User: The target is an RNA-binding S4 domain protein: MIKFKLEGEFIPLIQLLKATALVQSGGEAQTVVEDGLVKYNGTVDYRKRLKVRVGDVIDFMGQKITVI

The starting antibody Fv is: VH: QVQLVQSGAEVKKPGSSVKVSCKASGGSLRSHDISWVRQAPGQGLEYLGEVYVAYNVANYNKKFKGRVTITADKSTSTAYMELSSLRSEDTAVYYCARDSDKDPDSFVPFEYWGQGTMVTVSS VL: DVVMTQSPLSLPVTLGQPASISCRSSQSLLDRNGDTYLNWFQQRPGQSPRRLIYKVSDRDSGVPDRFSGSGSGTDFTLKISRVEAEDVGVYYCMQSLGEDDTFGQGTKLEIK

Backbone model:
Amino acid sequence: MIKFKLEGEFIPLIQLLKATALVQSGGEAQTVVEDGLVKYNGTVDYRKRLKVRVGDVIDFMGQKITVI
Amino acid sequence: QVQLVQSGAEVKKPGSSVKVSCKASGGSLRSHDISWVRQAPGQGLEYLGEVYVAYNVANYNKKFKGRVTITADKSTSTAYMELSSLRSEDTAVYYCARDSDKDPDSFVPFEYWGQGTMVTVSS
Amino acid sequence: DVVMTQSPLSLPVTLGQPASISCRSSQSLLDRNGDTYLNWFQQRPGQSPRRLIYKVSDRDSGVPDRFSGSGSGTDFTLKISRVEAEDVGVYYCMQSLGEDDTFGQGTKLEIK
């Protein structure tokens, strides 16, 4: 469980994956989203530039990020 | 109203580096991406990459990976693009642009544009 | 990379007549959540690009209603219902679904 403190209102999904070091590059971030490996609040989401907000839960292959 | 103001024109020699700045006024960049594109004389537009300003986290066009570095300073509302190992074919106008506020669910890029920075690479 | 192909590349138009610009992508721009990531830009001579339309058909603030976008999947169209002198410039489509954002080659609109 990773707790990510969000500055501002939202962060793009692919930037969140990089900022938490779950992926190593922007290309990897985009690929894992396109491949359906990321869940947004329990549901697979394919939007690389999805606005992620405080209270959201992102799940990458079983690793959960809680946005606070 | 957000305005993006870029640094001035530059003339560079091959093999050197250039760093272009893009400063926002009239709004905060803390929840925004700044994207970079370029346009060679008489040519179309080419995407270089983007940075999410609040966390200084960047993504790059794979064609430029290793030569381009895109960064941001949230405290000054300024983004930067640095291109290294310059070649004559890097001569272009370089633009920054900010994402849109118009979509509640997704970042949509390229709503607000800077004025452009001409970078000329000549021997 | 997603390849964006515009036609025509040069578009001479009589003032007051309609104009139509086609943009095709090498793969569908519909994401699996149902959003389509196709944008249109205008670049007047000597100016920065200006976004006209985002998400296929949504017009940006201040863009005249004579500009409209349509299409789906891989086939998209920008229409100008009545061309005015200020519409001269180069028009680009752009996709933002794929890994790297990519632009079409541009369509140069001229008054003949």

Where do they meet?

Model: VH covers the target's Glu7 to Pro12 loop and the adjoining helix, while both chains converge on the loop around target Arg49. Structures and binding changes alike are computed here, not measured. Numbering is sequential along each chain; binder residues carry VH or VL, and unprefixed residues are the target's.

User: VH Asp33, in CDR-H1, grazes Pro12 and Gln15. What is the expected affinity change for the VH Asp33Leu mutant?

Model: An increase, so it becomes the parent, the design that further swaps build on. The leucine rests against Arg49, and VH Asn59 gains contact with Ile14, although VH Ser31 loses its hydrogen bond to the Glu9 backbone. The likely benefit is removing a poorly paired carboxylate, which is costly to shield from water.

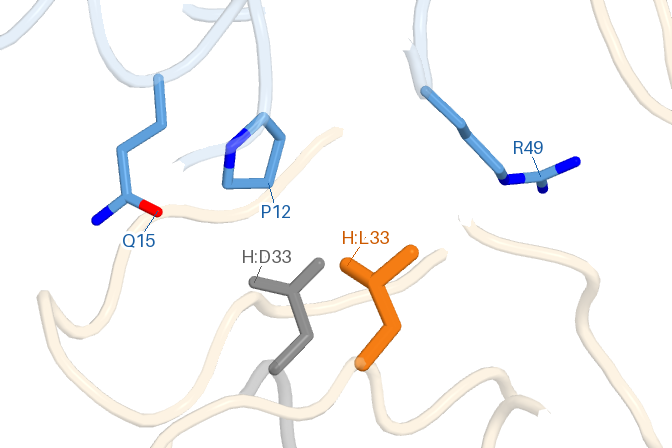
VH Asp33Leu, with the old side chain gray, the new one orange, and target Pro12, Gln15 and Arg49 blue. Here and below, any dashes link polar atoms that lie close in one sampled model; the description keeps to bonds found in a majority of the models.

User: VH Ser31 brushes Phe10, and VL Leu29, in CDR-L1, has no steady target contact. Characterise the predicted binding of VH Ser31Asn/VL Leu29Phe.

Model: Improved, and both swaps carry forward. The asparagine only skims Gly8, Glu9 and Phe10, and the phenylalanine makes no lasting contact. Elsewhere, VL Asn33 gains a hydrogen bond to the Val44 backbone, and VL Glu99 no longer sits near the like-charged Glu34. The effect may be indirect, and neither swap can be credited alone.

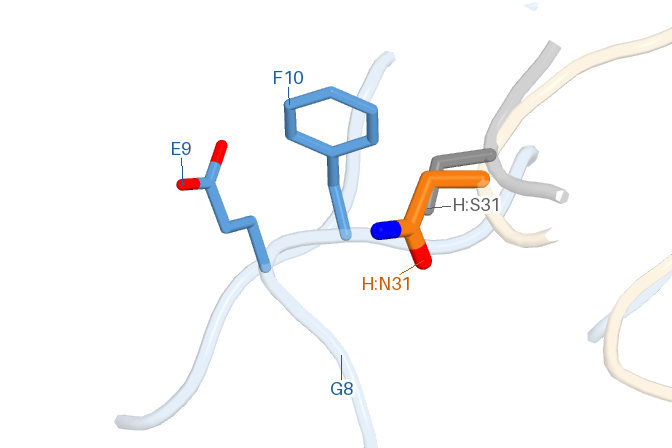
VH Ser31Asn beside target Gly8, Glu9 and Phe10.

User: VH Phe107, in CDR-H3, nestles among Phe10, Ile11, Pro12, Arg49 and Lys51. Is VH Phe107Gln predicted to give better affinity than the parent?

Model: No, poorer affinity, so the parent stays. Glutamine keeps the backbone hydrogen bond with Arg49 and most neighbours, but loses Ile11. A flexible polar side chain probably fills the space between the two target loops less well than an aromatic ring.

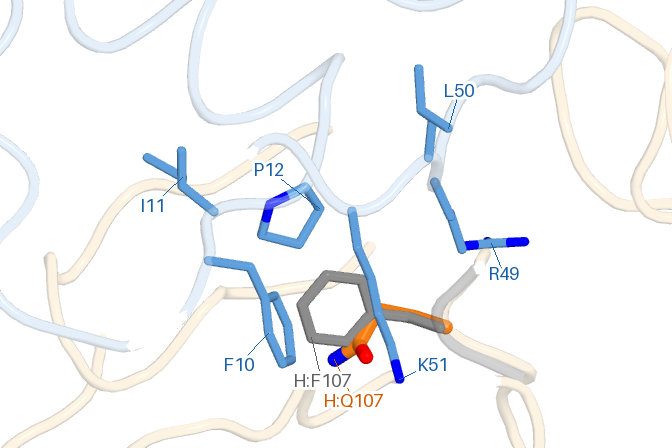
VH Phe107Gln among target Phe10, Ile11, Pro12, Arg49 and Lys51.

User: VH Tyr52, in CDR-H2, hydrogen-bonds to the Phe10 backbone and lies against Ile11, Pro12 and Gln15. VH Ser106 skims the Arg49 loop. What affinity change is expected for VH Tyr52Val/VH Ser106Thr?

Model: A decrease, and neither swap is kept. Valine retains Pro12 and Gln15 but loses Ile11 and the hydrogen bond, while threonine settles against Arg47 and Arg49. Losing tyrosine's reach and hydroxyl is a plausible cause, though the pair does not isolate it.

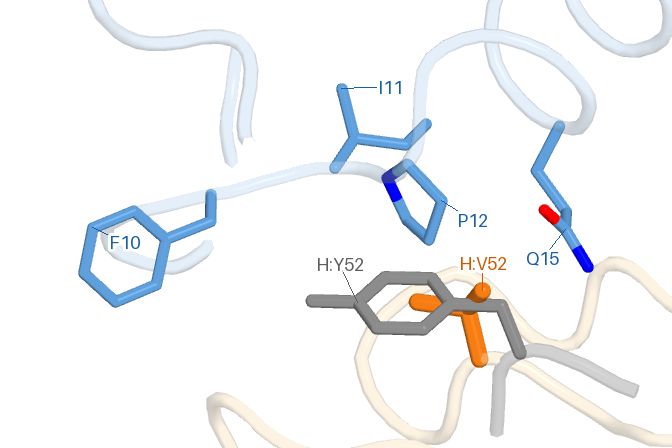
VH Tyr52Val with target Phe10, Ile11, Pro12 and Gln15.

User: VH Asn31 lightly contacts Gly8 to Phe10. VH Tyr55, in CDR-H2, covers Phe4, Leu6 and Ile11 and hydrogen-bonds to the Glu7 backbone. Characterise the modelled binding of VH Asn31Arg/VH Tyr55Ala.

Model: Essentially unchanged, so the parent stands. Alanine barely reaches Ile11, while arginine forms a salt bridge with Glu9 and leans on Phe10. A gain may offset a loss, or the tyrosine may matter less than its contacts suggest.

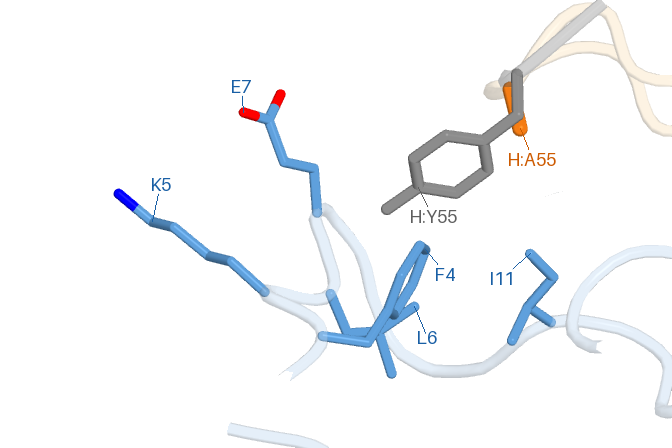
VH Tyr55Ala with target Phe4, Leu6, Glu7 and Ile11.

User: VL Gly98, in CDR-L3, hydrogen-bonds through its backbone to Lys48. Does VL Gly98His give better predicted affinity than the parent?

Model: No, about equal affinity, and glycine stays. Histidine loses that bond and only brushes Glu34. Neighbouring VL Glu99 trades its Thr31 contacts for a backbone hydrogen bond to Glu34, suggesting that this loop can rearrange at little cost.

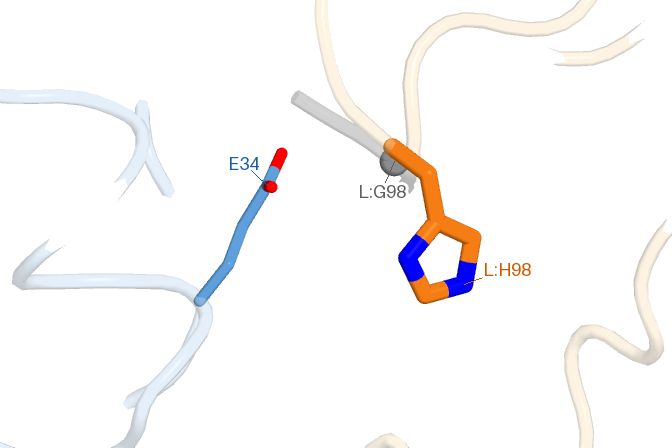
VL Gly98His near target Glu34.

User: VH Asn59, in CDR-H2, touches Ile14 and hydrogen-bonds to Lys18. What is the expected affinity change for VH Asn59Gln?

Model: None to speak of, so it is not kept. The longer amide retains Ile14, leaves Lys18, meets Gln30 and hydrogen-bonds to the Gly26 backbone. One polar contact seems to substitute for another.

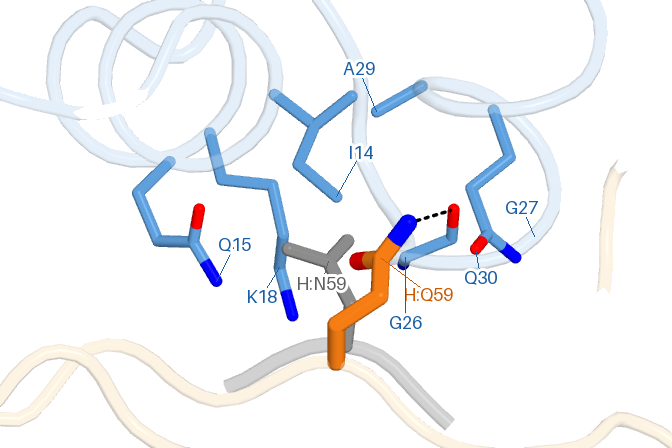
VH Asn59Gln with target Ile14, Lys18, Gly26 and Gln30.

User: VH Leu33 rests against Arg49. Characterise the predicted binding of VH Leu33Val.

Model: About unchanged, and leucine remains. The shorter valine has no steady target contact. This suggests that the earlier gain owes more to removing aspartate than to touching Arg49.

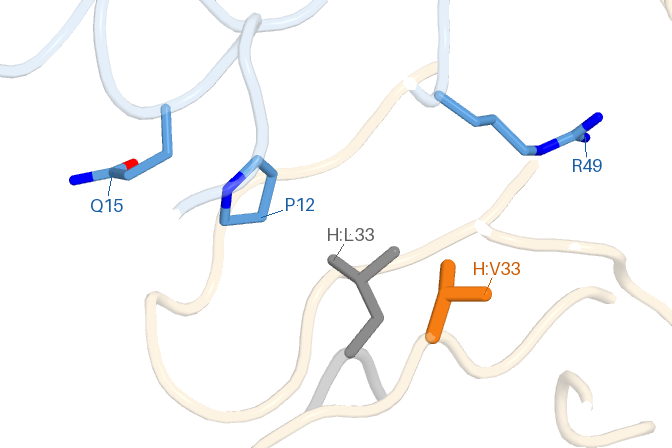
VH Leu33Val with target Pro12, Gln15 and Arg49.

User: VH Tyr55 covers the Phe4, Leu6 and Ile11 patch, and VH Pro109, in CDR-H3, meets Arg49. Is VH Tyr55Val/VH Pro109Trp predicted to bind more tightly than the parent?

Model: No, more weakly, so both are dropped. Valine keeps only Ile11 and loses the bond to Glu7. Tryptophan still meets Arg49, but VH Phe107 loses Ile11. Thinner hydrophobic cover, crowding by tryptophan, or both could be responsible.

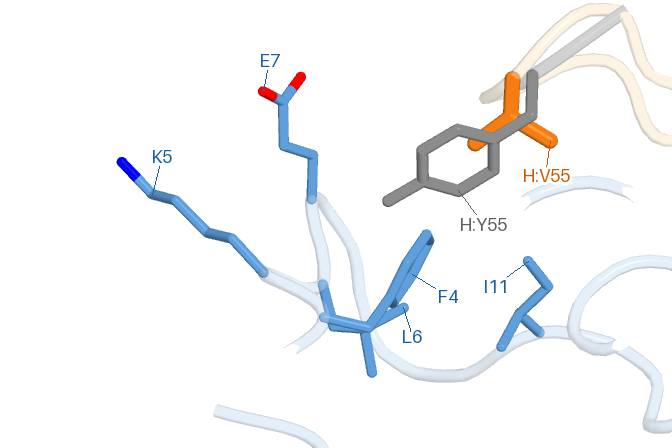
VH Tyr55Val with target Phe4, Leu6, Glu7 and Ile11.

User: With VH Tyr55 still on that patch, VL Asp100, in CDR-L3, grazes Gln30 and Lys48. What affinity change is expected for VH Tyr55Val/VL Asp100Lys?

Model: A large decrease, and the parent stays. Valine scarcely reaches Leu6 and Ile11, the new lysine finds no steady partner, and VH Tyr52 loses its hold on Phe10 and Ile11. Positive charge near Lys48 may compound the lost packing, though the effects cannot be separated.

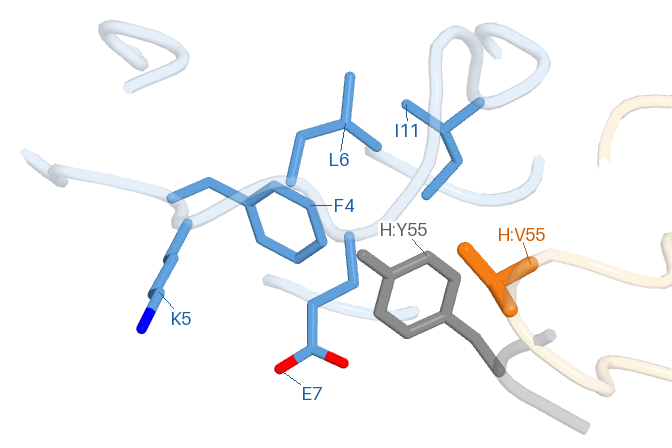
VH Tyr55Val alongside target Phe4 to Glu7 and Ile11.

User: VH Ala58, in CDR-H2, hydrogen-bonds through its backbone to Lys18, and VH Pro109 meets Arg49. Characterise the computed binding of VH Ala58Asp/VH Pro109Ile.

Model: Improved, making this the new parent. Aspartate keeps the backbone bond and adds a salt bridge to Lys18, isoleucine lies against Arg49, and VH Glu50 gains a hydrogen bond to Gln15. Charge pairing and a better fit along arginine's aliphatic stem are both plausible contributors.

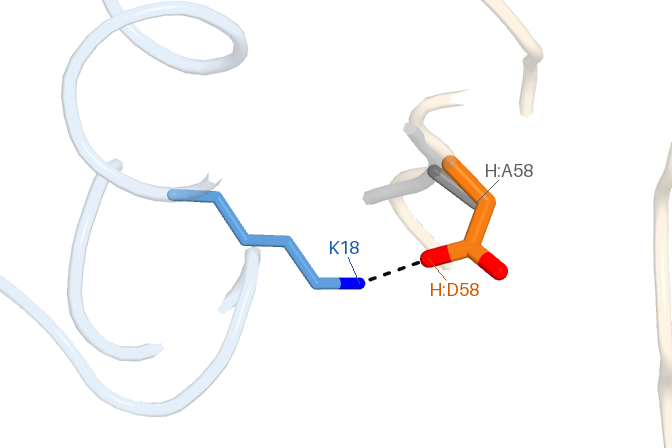
VH Ala58Asp beside target Lys18.

User: VH Asn31 now rests on Phe10, while VH Tyr55 keeps its patch and its bond to Glu7. Does VH Asn31Pro/VH Tyr55Arg give better predicted affinity than the parent?

Model: No, far poorer affinity, and neither is kept. Proline contacts Gly8 instead. Arginine reaches Phe4 and Glu7 and hydrogen-bonds to the Lys5 backbone, but leaves Leu6 and Ile11. A charge may suit this hydrophobic patch poorly, and proline may strain CDR-H1.

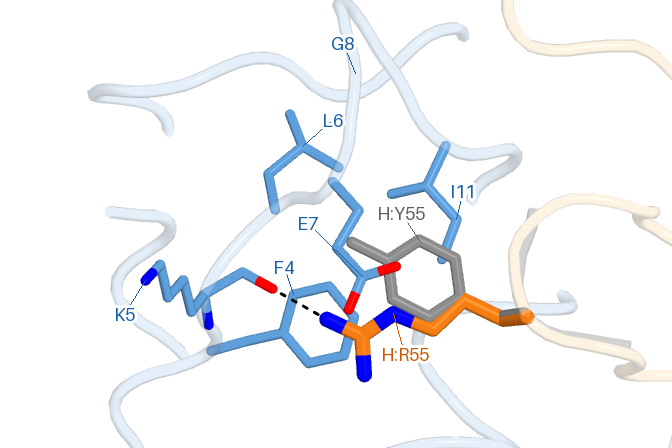
VH Tyr55Arg with target Phe4 to Gly8 and Ile11.

User: VH Glu50, in CDR-H2, forms a salt bridge with Arg49 and a hydrogen bond to Gln15. What is the expected affinity change for VH Glu50Gln?

Model: A decrease, so glutamate stays. Glutamine offers Arg49 only a hydrogen bond and loses the one to Gln15. Because the side chains are similar in size, the negative charge is probably what matters.

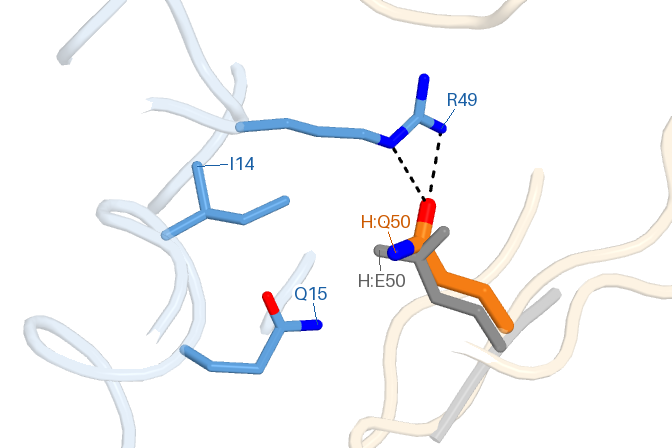
VH Glu50Gln with target Ile14, Gln15 and Arg49.

User: VL Glu99 lies along Gln30, Thr31 and Glu34, hydrogen-bonding to Thr31 and, through its backbone, to Gln30 and Lys48. Characterise the predicted binding of VL Glu99Leu.

Model: Effectively unchanged, so the parent stands. Leucine keeps the Glu34 contact and the backbone bond to Lys48 but gives up the rest. Removing an acid beside Glu34 may balance the lost hydrogen bonds.

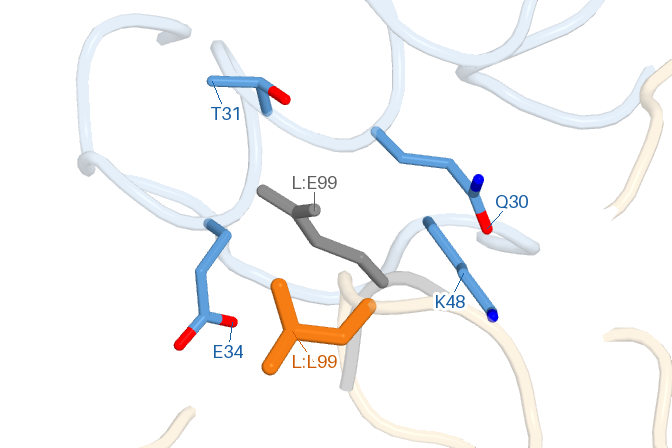
VL Glu99Leu with target Gln30, Thr31, Glu34 and Lys48.

User: VH Glu50 pairs with Arg49 and Gln15. VL Asn33, in CDR-L1, hydrogen-bonds to the Val44 and Tyr46 backbones and touches Asp45 and Arg47. Is VH Glu50Phe/VL Asn33Trp predicted to give better affinity than the parent?

Model: No, far poorer affinity, and it is discarded. The mutant cannot be placed reliably on the target, so there are no contacts to explain the result. Bulky aromatics replacing paired polar groups could disrupt either site.

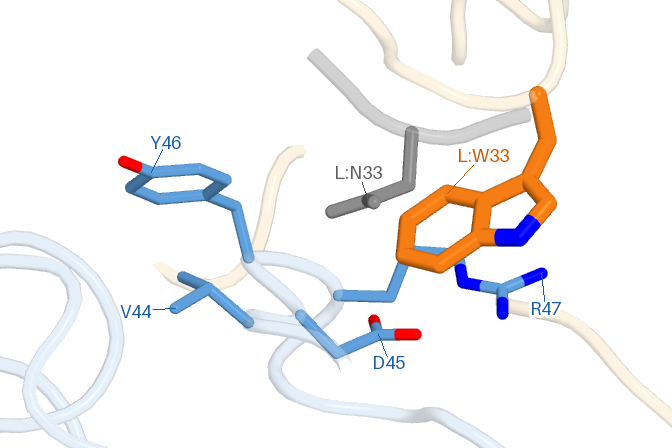
VL Asn33Trp laid onto the parent's pose, with target Val44, Asp45, Tyr46 and Arg47.

User: Which design is best overall?

Model: The one carrying VH Ser31Asn/Asp33Leu/Ala58Asp/Pro109Ile and VL Leu29Phe, which has a confidently modelled interface and far better predicted binding than the start: VH: QVQLVQSGAEVKKPGSSVKVSCKASGGSLRNHLISWVRQAPGQGLEYLGEVYVAYNVDNYNKKFKGRVTITADKSTSTAYMELSSLRSEDTAVYYCARDSDKDPDSFVIFEYWGQGTMVTVSS VL: DVVMTQSPLSLPVTLGQPASISCRSSQSFLDRNGDTYLNWFQQRPGQSPRRLIYKVSDRDSGVPDRFSGSGSGTDFTLKISRVEAEDVGVYYCMQSLGEDDTFGQGTKLEIK

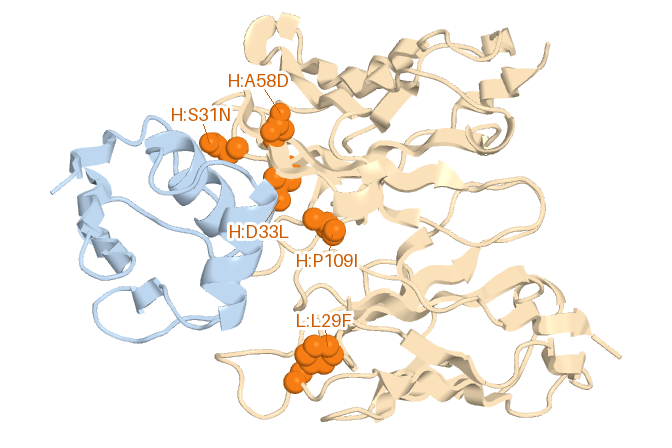
The whole final complex, target pale blue and binder pale orange, with side chains that differ from the start as orange spheres.

User: What does this target want from a binder?

Model: The predictions favor an acid at VH 50 paired with Arg49 and an aromatic ring at VH 107 between the target loops, each supported by a single swap. They also favor leucine or valine over aspartate at VH 33.

Paired swaps give less direct support to tyrosines at VH 52 and VH 55 around Ile11, aspartate at VH 58 facing Lys18, and isoleucine at VH 109 against Arg49. Contacts suggest keeping VL Asn33 against the target backbone and VL Asp101 beside Lys48 and Arg49, whereas VH 59, VL 98 and VL 99 tolerate the swaps tried.

The predictions disfavor neutralising VH Glu50 or replacing the VH Phe107 ring with a polar side chain. More tentatively, they argue against positive charge near Lys48, uncovering Ile11 without a compensating contact, and putting bulky aromatics where polar groups already have partners.